# Editing a minibinder against Streptomyces thioredoxin

The target is thioredoxin from Streptomyces.

Target sequence: MSDSSPARAAAPVLDVWCELQCPDCRDALDDLRALRARYGDRLELRLRHFPLEKHKHAFAAAQACEEAAEQGQGWAYAEAVLGRVEELSRAGEPFLIEVARELGLDAEEFDTALIDGRHILIVDADQAEGKAIGVTGTPTYVIDGERLDGGKSQEGLRERVEEIVDRLLAGQDG

Starting minibinder: NDDDDDDDGGGGGYKKIIEEIKEILEIIISMLIELKKEYADNRKIKRIINKILVSVVQLKQMLSQ

A model of the two together, with the target as the first chain:
Amino acid sequence: MSDSSPARAAAPVLDVWCELQCPDCRDALDDLRALRARYGDRLELRLRHFPLEKHKHAFAAAQACEEAAEQGQGWAYAEAVLGRVEELSRAGEPFLIEVARELGLDAEEFDTALIDGRHILIVDADQAEGKAIGVTGTPTYVIDGERLDGGKSQEGLRERVEEIVDRLLAGQDG
Amino acid sequence: NDDDDDDDGGGGGYKKIIEEIKEILEIIISMLIELKKEYADNRKIKRIINKILVSVVQLKQMLSQ
């Protein structure tokens, strides 16, 4: 296989289709942290909302996560909620506000965003796009057009993502 | 390729009914968005509208699987 031109491209993007009331997404957090540590700014992790209808608070958690992202702490918020998924399941929206306060986010703006329904259509659009590209469960990874389903088993998924990222980055260095 | 008529070996009537329900849900979503604009300064009513809107959006998503 011959090397292509040395033209530069933007950092690869890993779309992580995620649901904040999903224990499997919690189980993926170590892999996501490892990917961030290994690649830093050479890999963009992008959280994509896929709230499962069976989880009562997932849609609200996705909206809250979008507000946290707007305040610069989207991944920190998502990880905090996932790490305490049983509290989300039990307490719902009050727990989401509590996490915002614990992270030092603007809780008054959080409350306003939820009351205004600021992020409803953004979350809905993510969910519809996920379905259109074949996402059926969470977590699901998408990178370079390849969809990797983590809801069945997460064994080997980080390694496959690393293989794809390494290939894409090597093509940039020619 | 979710055309009820092309794939119908039986039960295709439910696909047509589901599509009609999804169209009605889209109309309801549009109406809720318009209603929310009328109540922009009413926090309590906006919260109620948004809870209904989320329920309708999620129901539409369930019917699309």

All structures and outcomes here reflect a computational view of the interface, not laboratory measurements.

## p.Leu53Phe and p.Val54Ala

Once p.Leu53Phe and p.Val54Ala are made, the binder is predicted to grip more loosely than the starting design, the first incumbent. In the binder's second helix, Leu53 and Val54 both rest on target Ile120, and Val54 also meets target Phe59. The mutant cannot be placed reliably; enlarging one side chain while shrinking its neighbour may spoil this hydrophobic fit.

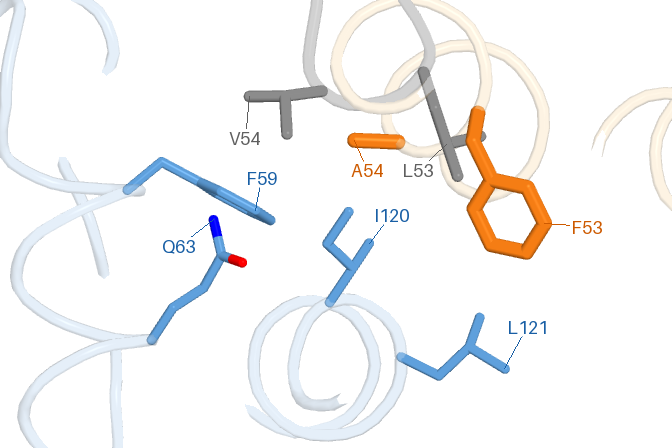
Edits p.Leu53Phe and p.Val54Ala, with old side chains gray, new ones orange, and target Phe59, Gln63, Ile120 and Leu121 blue. Each close-up shows one of several predicted models, with close polar atoms joined by dashes; the text goes by what most predictions agree on, which may be fewer bonds.

## p.Asn50His and p.Met62Phe

For p.Asn50His with p.Met62Phe, the computed call is worse. Binder Asn50 hydrogen-bonds to the backbone of target Ile115 and touches Ile120, while binder Met62 lies against target Glu53. Rigid rings may fit these sites poorly, although the mutant's position is uncertain.

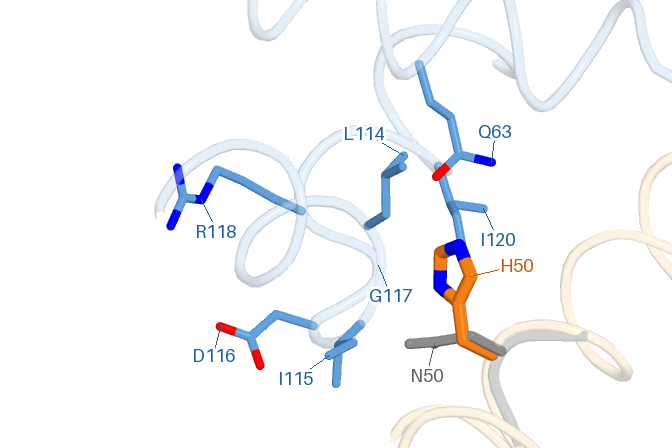
Edit p.Asn50His overlaid on the incumbent's pose, near target Ile115, Asp116 and Ile120.

## p.Lys46Arg and p.Lys51Gly

The predicted consequence of p.Lys46Arg and p.Lys51Gly is weakened binding. Binder Lys46 forms a salt bridge with target Asp116, whereas binder Lys51 has no steady partner. No dependable pose emerges. Arginine keeps the charge but changes the geometry, and glycine may destabilize the helix.

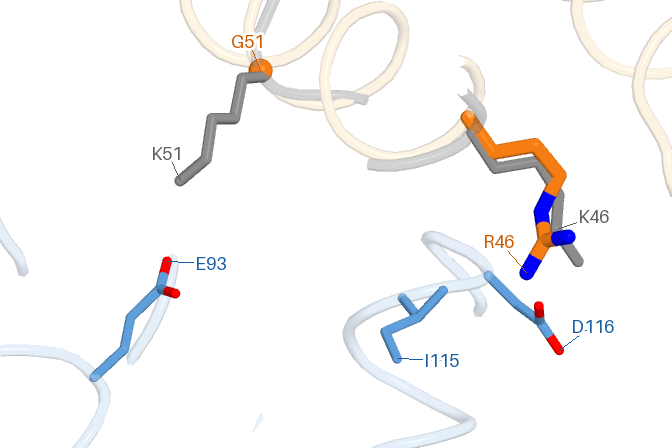
Edits p.Lys46Arg and p.Lys51Gly overlaid on the incumbent's pose, near target Glu93, Ile115 and Asp116.

## p.Lys51Arg and p.Leu53Lys

Against the target, p.Lys51Arg with p.Leu53Lys makes for a worse predicted binder. The first edit is conservative, but the second puts a charge where leucine covers target Ile120. That mismatch is a plausible cause, though the new contacts are unresolved.

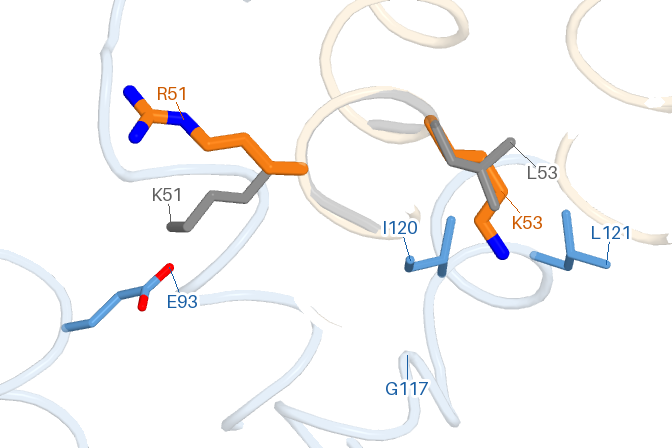
Edits p.Lys51Arg and p.Leu53Lys overlaid on the incumbent's pose, near target Glu93, Ile120 and Leu121.

## p.Asn50His and p.Val54Ile

With p.Asn50His and p.Val54Ile, predicted affinity is diminished versus the incumbent. Histidine may disrupt the hydrogen bond to target Ile115, and isoleucine may crowd target Phe59 and Ile120. Both mutants carrying His50 lack a trustworthy pose, but neither isolates that edit.

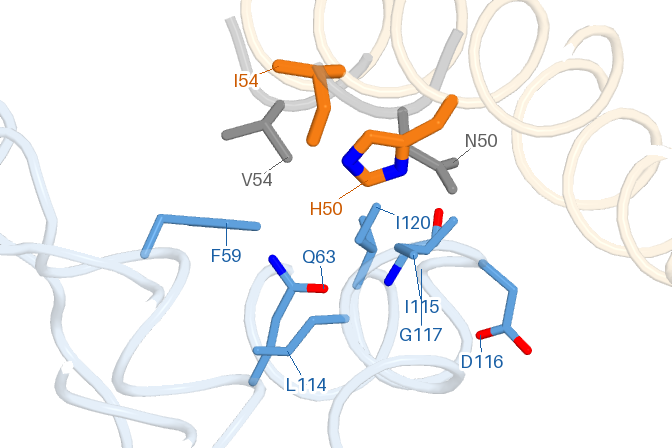
Edits p.Asn50His and p.Val54Ile beside target Phe59, Ile115 and Ile120.

## p.Leu53Lys and p.Gln61Lys

The p.Leu53Lys, p.Gln61Lys form is predicted to grip far less tightly. Binder Gln61 hydrogen-bonds to target Asp124 and Lys131 and leans on Gln127. The mutant has no clear placement; one new lysine may repel target Lys131 while the other gives up leucine's nonpolar fit against target Ile120.

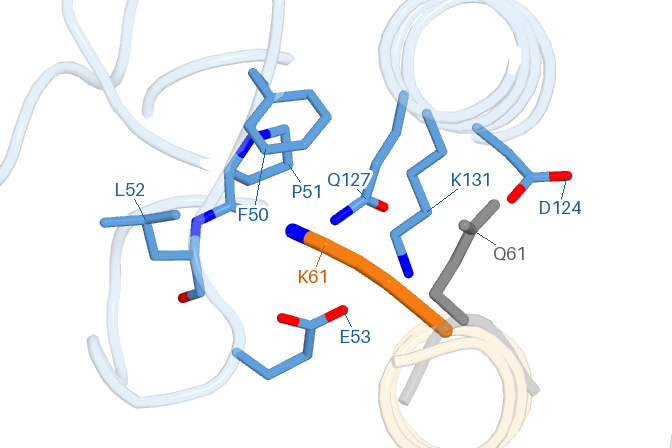
Edit p.Gln61Lys overlaid on the incumbent's pose, near target Asp124, Gln127 and Lys131.

## p.Arg43Tyr and p.Lys46His

Once p.Arg43Tyr and p.Lys46His are made, the binder is expected to hold more loosely than the incumbent. Binder Arg43 and Lys46 form salt bridges with target Asp111 and Asp116, respectively. Largely neutral rings probably suit this acidic patch less well, but their contacts cannot be assigned.

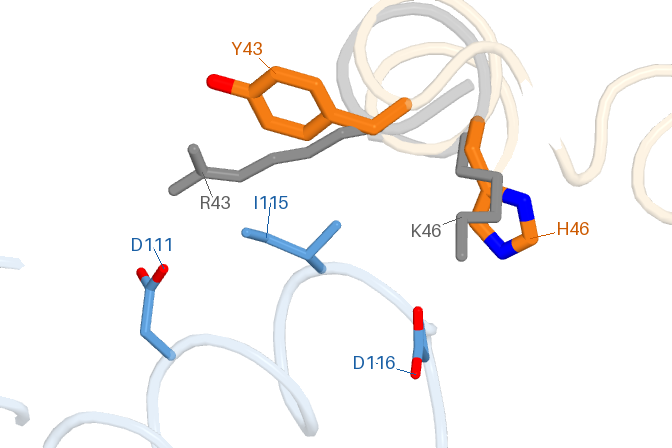
Edits p.Arg43Tyr and p.Lys46His overlaid on the incumbent's pose, near target Asp111, Ile115 and Asp116.

## p.Arg43Phe and p.Lys46His

For p.Arg43Phe with p.Lys46His, the computed call is worse. Phenylalanine could in principle inherit arginine's contact with target Ile115, but not its salt bridge. The pose is again uncertain, and the shared histidine prevents blaming position 43 alone.

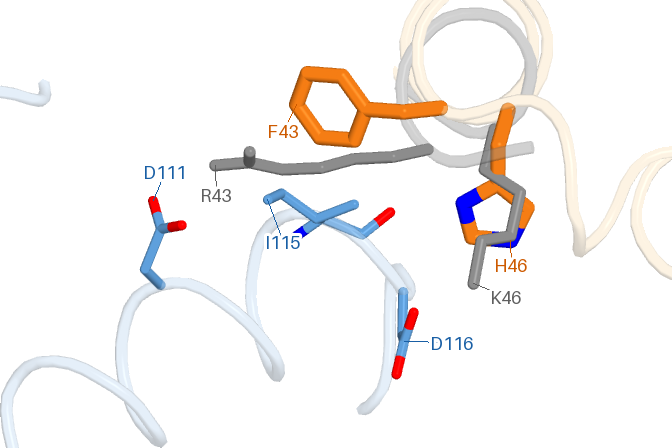
Edits p.Arg43Phe and p.Lys46His overlaid on the incumbent's pose, near target Asp111, Ile115 and Asp116.

## p.Gln61Lys and p.Met62Lys

The modelled consequence of p.Gln61Lys and p.Met62Lys is weakened binding. Target Asp124 and Glu53 offer acidic partners, yet no convincing arrangement results. Disturbing glutamine's hydrogen bonds and adding positive charge near target Lys131 may outweigh any attraction.

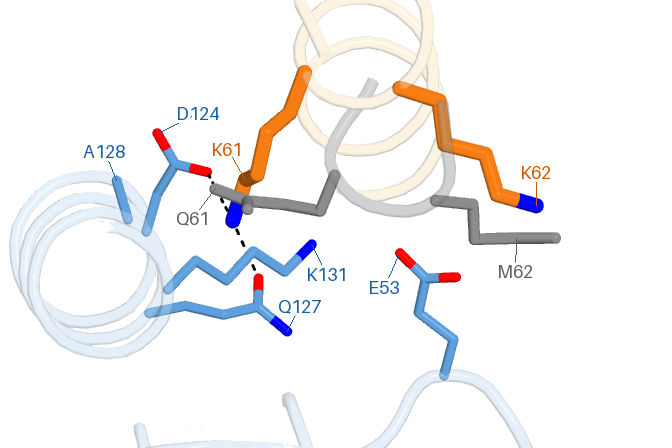
Edits p.Gln61Lys and p.Met62Lys beside target Glu53, Asp124 and Lys131.

## p.Ile33Leu and p.Gln61Asn

Against the target, p.Ile33Leu with p.Gln61Asn makes for a better predicted binder. Position 33, in the binder's first helix, only grazes target Leu121 before and after. Binder Asn61 keeps the hydrogen bond to target Asp124 and the backbone bond with Lys131, and trades the other Lys131 bond for one to Gln127. The shorter amide may fit this polar patch better, though its effect is not isolated. Both edits are carried forward.

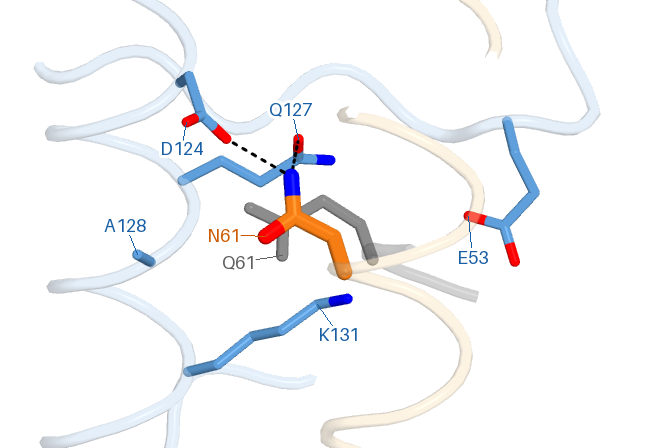
Edit p.Gln61Asn beside target Asp124, Gln127 and Lys131.

## p.Lys46His and p.Lys60Arg

With p.Lys46His and p.Lys60Arg, predicted affinity falls below the new incumbent's. Either residue at binder position 60 forms a salt bridge with target Asp124. Binder His46 touches target Asp116 without lysine's salt bridge, suggesting that the ring offers too little in exchange.

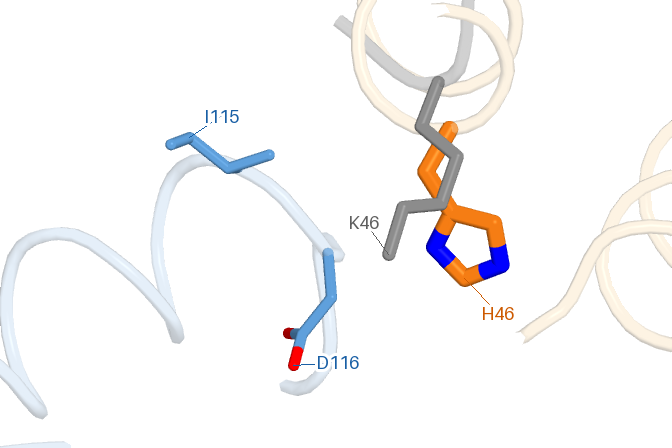
Edit p.Lys46His beside target Ile115 and Asp116.

## p.Gln58Met and p.Asn61Gln

The p.Gln58Met, p.Asn61Gln form is predicted to grip about as tightly as the incumbent. Both positions lose hydrogen bonds to target Gln127. However, binder Met58 reaches target Pro51 and Glu53 as well as Phe59, and binder Gln61 adds target Ala128. Packing may offset the polar losses; neither edit is kept.

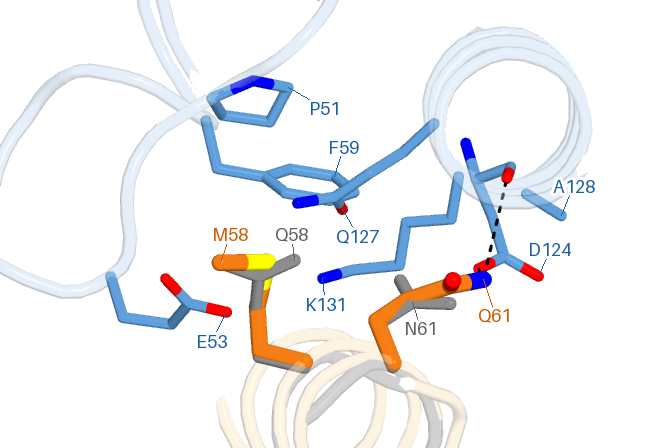
Edits p.Gln58Met and p.Asn61Gln beside target Pro51, Phe59 and Gln127.

## p.Val57Asn and p.Gln65Lys

Once p.Val57Asn and p.Gln65Lys are made, the binder is predicted to grip far more loosely. Binder Val57 sits against target Phe59 and Asp124, and the terminal Gln65 brushes target Lys131. With no reliable pose, possible causes are a polar amide beside the aromatic ring and repulsion between lysines.

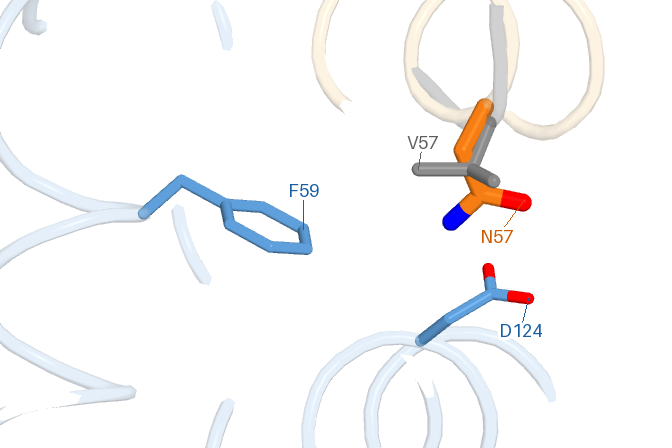
Edit p.Val57Asn overlaid on the incumbent's pose, near target Phe59 and Asp124.

## p.Lys36Thr and p.Asn50Leu

For p.Lys36Thr with p.Asn50Leu, the computed call is far worse. Binder Lys36 and Asn50 hydrogen-bond to the target backbone at Asp116 and Ile115, respectively. Threonine is probably too short to reach, and leucine's side chain cannot hydrogen-bond. The mutant's placement is unresolved, consistent with losing these anchors.

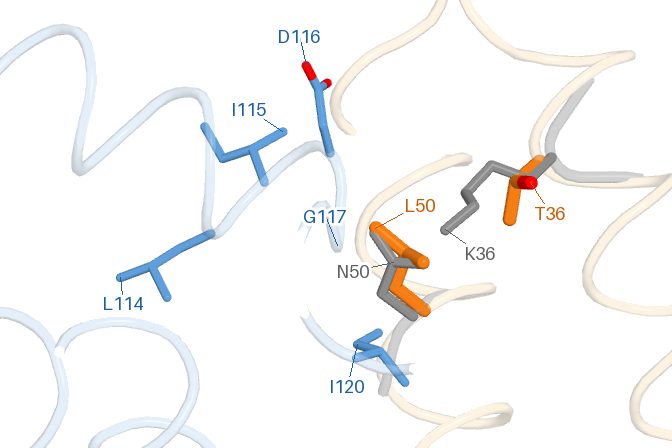
Edits p.Lys36Thr and p.Asn50Leu overlaid on the incumbent's pose, near target Ile115, Asp116 and Ile120.

## p.Arg43Lys and p.Lys46Leu

The predicted consequence of p.Arg43Lys and p.Lys46Leu is strengthened binding. The salt bridges to target Asp111 and Asp116 disappear: binder Lys43 retains only the contact with target Ile115, and binder Leu46 skims target Ile115 and Asp116. Elsewhere, binder Leu33 settles against target Leu121. These contacts explain the gain poorly, though leucine's preference for helices may contribute. Both edits enter the incumbent.

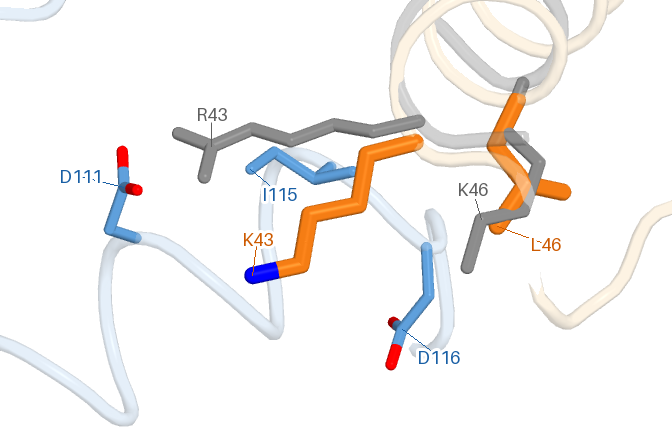
Edits p.Arg43Lys and p.Lys46Leu beside target Asp111, Ile115 and Asp116.

## p.Val57Ile and p.Met62Asp

Against the target, p.Val57Ile with p.Met62Asp makes for a worse modelled binder. Binder Ile57 keeps contact with target Asp124 but loses Phe59. Binder Asp62 replaces a neutral side chain with a negative one beside target Glu53, which binder Gln58 now also touches. Charge repulsion is a likely contributor.

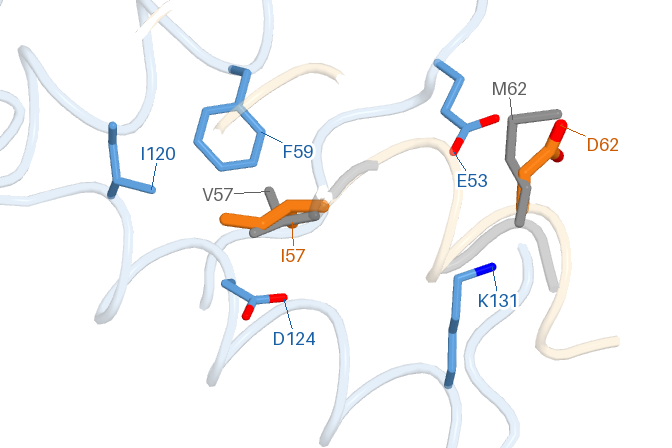
Edits p.Val57Ile and p.Met62Asp beside target Glu53, Phe59 and Asp124.

## p.Lys43Arg and p.Val57Leu

With p.Lys43Arg and p.Val57Leu, predicted affinity improves over the incumbent. Binder Arg43 stays on target Ile115, recovers the Asp111 salt bridge and hydrogen-bonds to Thr112, which may drive the gain. Binder Leu57, like isoleucine before it, meets target Asp124 but not Phe59, so that aromatic contact appears dispensable at this position. Binder Leu33 loses its packing against target Leu121. Both edits are kept.

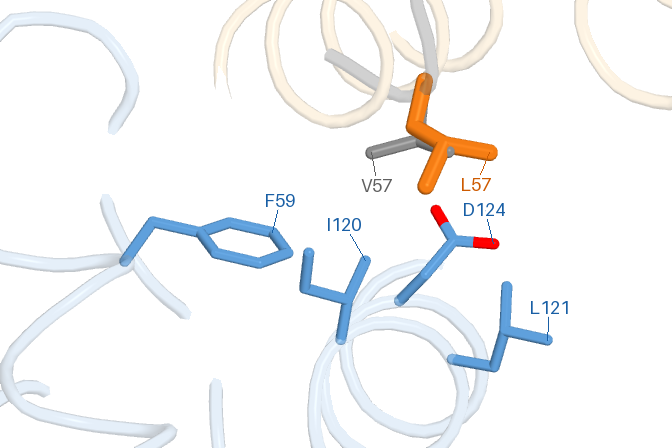
Edit p.Val57Leu beside target Phe59, Ile120, Leu121 and Asp124.

## p.Leu57Arg and p.Gln65Phe

The p.Leu57Arg, p.Gln65Phe form is expected to grip far less tightly. In the incumbent, Leu57 rests on target Asp124 and Gln65 on target Lys131. Arginine could in principle pair with the aspartate, yet no credible pose forms. Position 57 may need a nonpolar side chain, although both polar replacements there coincide with edits at 65.

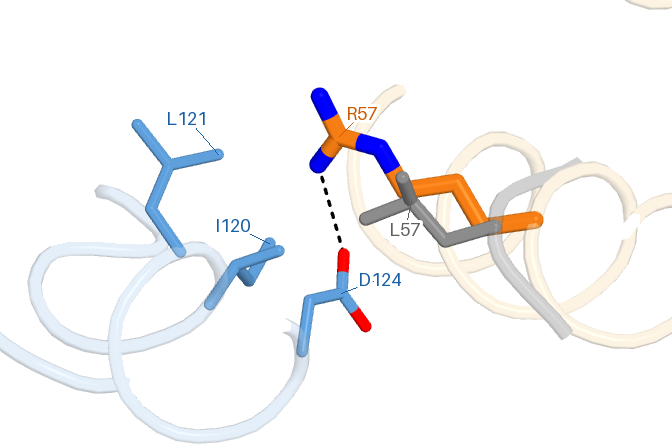
Edit p.Leu57Arg overlaid on the incumbent's pose, near target Ile120, Leu121 and Asp124.

## p.Met62Asn and p.Gln65Tyr

Once p.Met62Asn and p.Gln65Tyr are made, the binder is predicted to grip about as tightly as the incumbent. Binder Asn62 replaces methionine's packing with hydrogen bonds to target Glu53 and Lys131. Binder Tyr65 extends beyond target Lys131 to Ala128 and Ala132. The added contacts bring no clear gain, perhaps because polar groups must shed water to make them, and the incumbent stays.

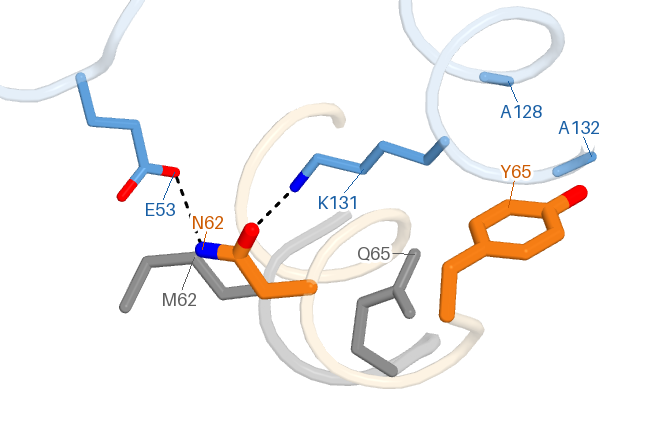
Edits p.Met62Asn and p.Gln65Tyr beside target Glu53, Ala128, Lys131 and Ala132.

## The resulting design

The best design overall carries p.Ile33Leu, p.Lys46Leu, p.Val57Leu and p.Gln61Asn, with Arg43 restored. Its interface is confidently modelled, and it is predicted to bind far better than the starting design.

Final sequence: NDDDDDDDGGGGGYKKIIEEIKEILEIIISMLLELKKEYADNRKILRIINKILVSVLQLKNMLSQ

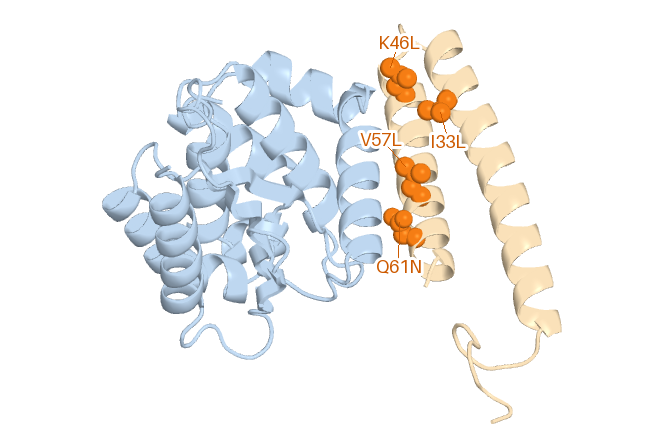
The final complex, with the target pale blue, the binder pale orange and side chains that differ from the start as orange spheres.

## What the predictions favor

The predictions favor an interface carried mainly by the binder's second helix, with an aliphatic centre: Leu53 and Val54 over the target's Ile120 and Phe59 patch, and Leu57 against target Asp124. Beside it, binder Lys36 and Asn50 supply hydrogen bonds to the target backbone from Ile115 to Gly117. Binder Arg43 and Arg47 pair with target Asp111 and Glu93, respectively. Not every acid needs a countercharge, since leucine serves at binder position 46 beside target Asp116.

Toward the binder's C-terminus, the predictions favor a neutral amide at 61, asparagine in the best design, facing target Gln127 and Lys131. Binder positions 58, 62 and 65 tolerate some neutral alternatives.

Because the edits come in pairs, the individual liabilities are inferred. The predictions disfavor mutants with polar or charged residues at binder positions 53 or 57, replacements for Asn50 or Val54, rings at 43, 46 or 53, glycine within the second helix, or like charges beside target Glu53 and Lys131.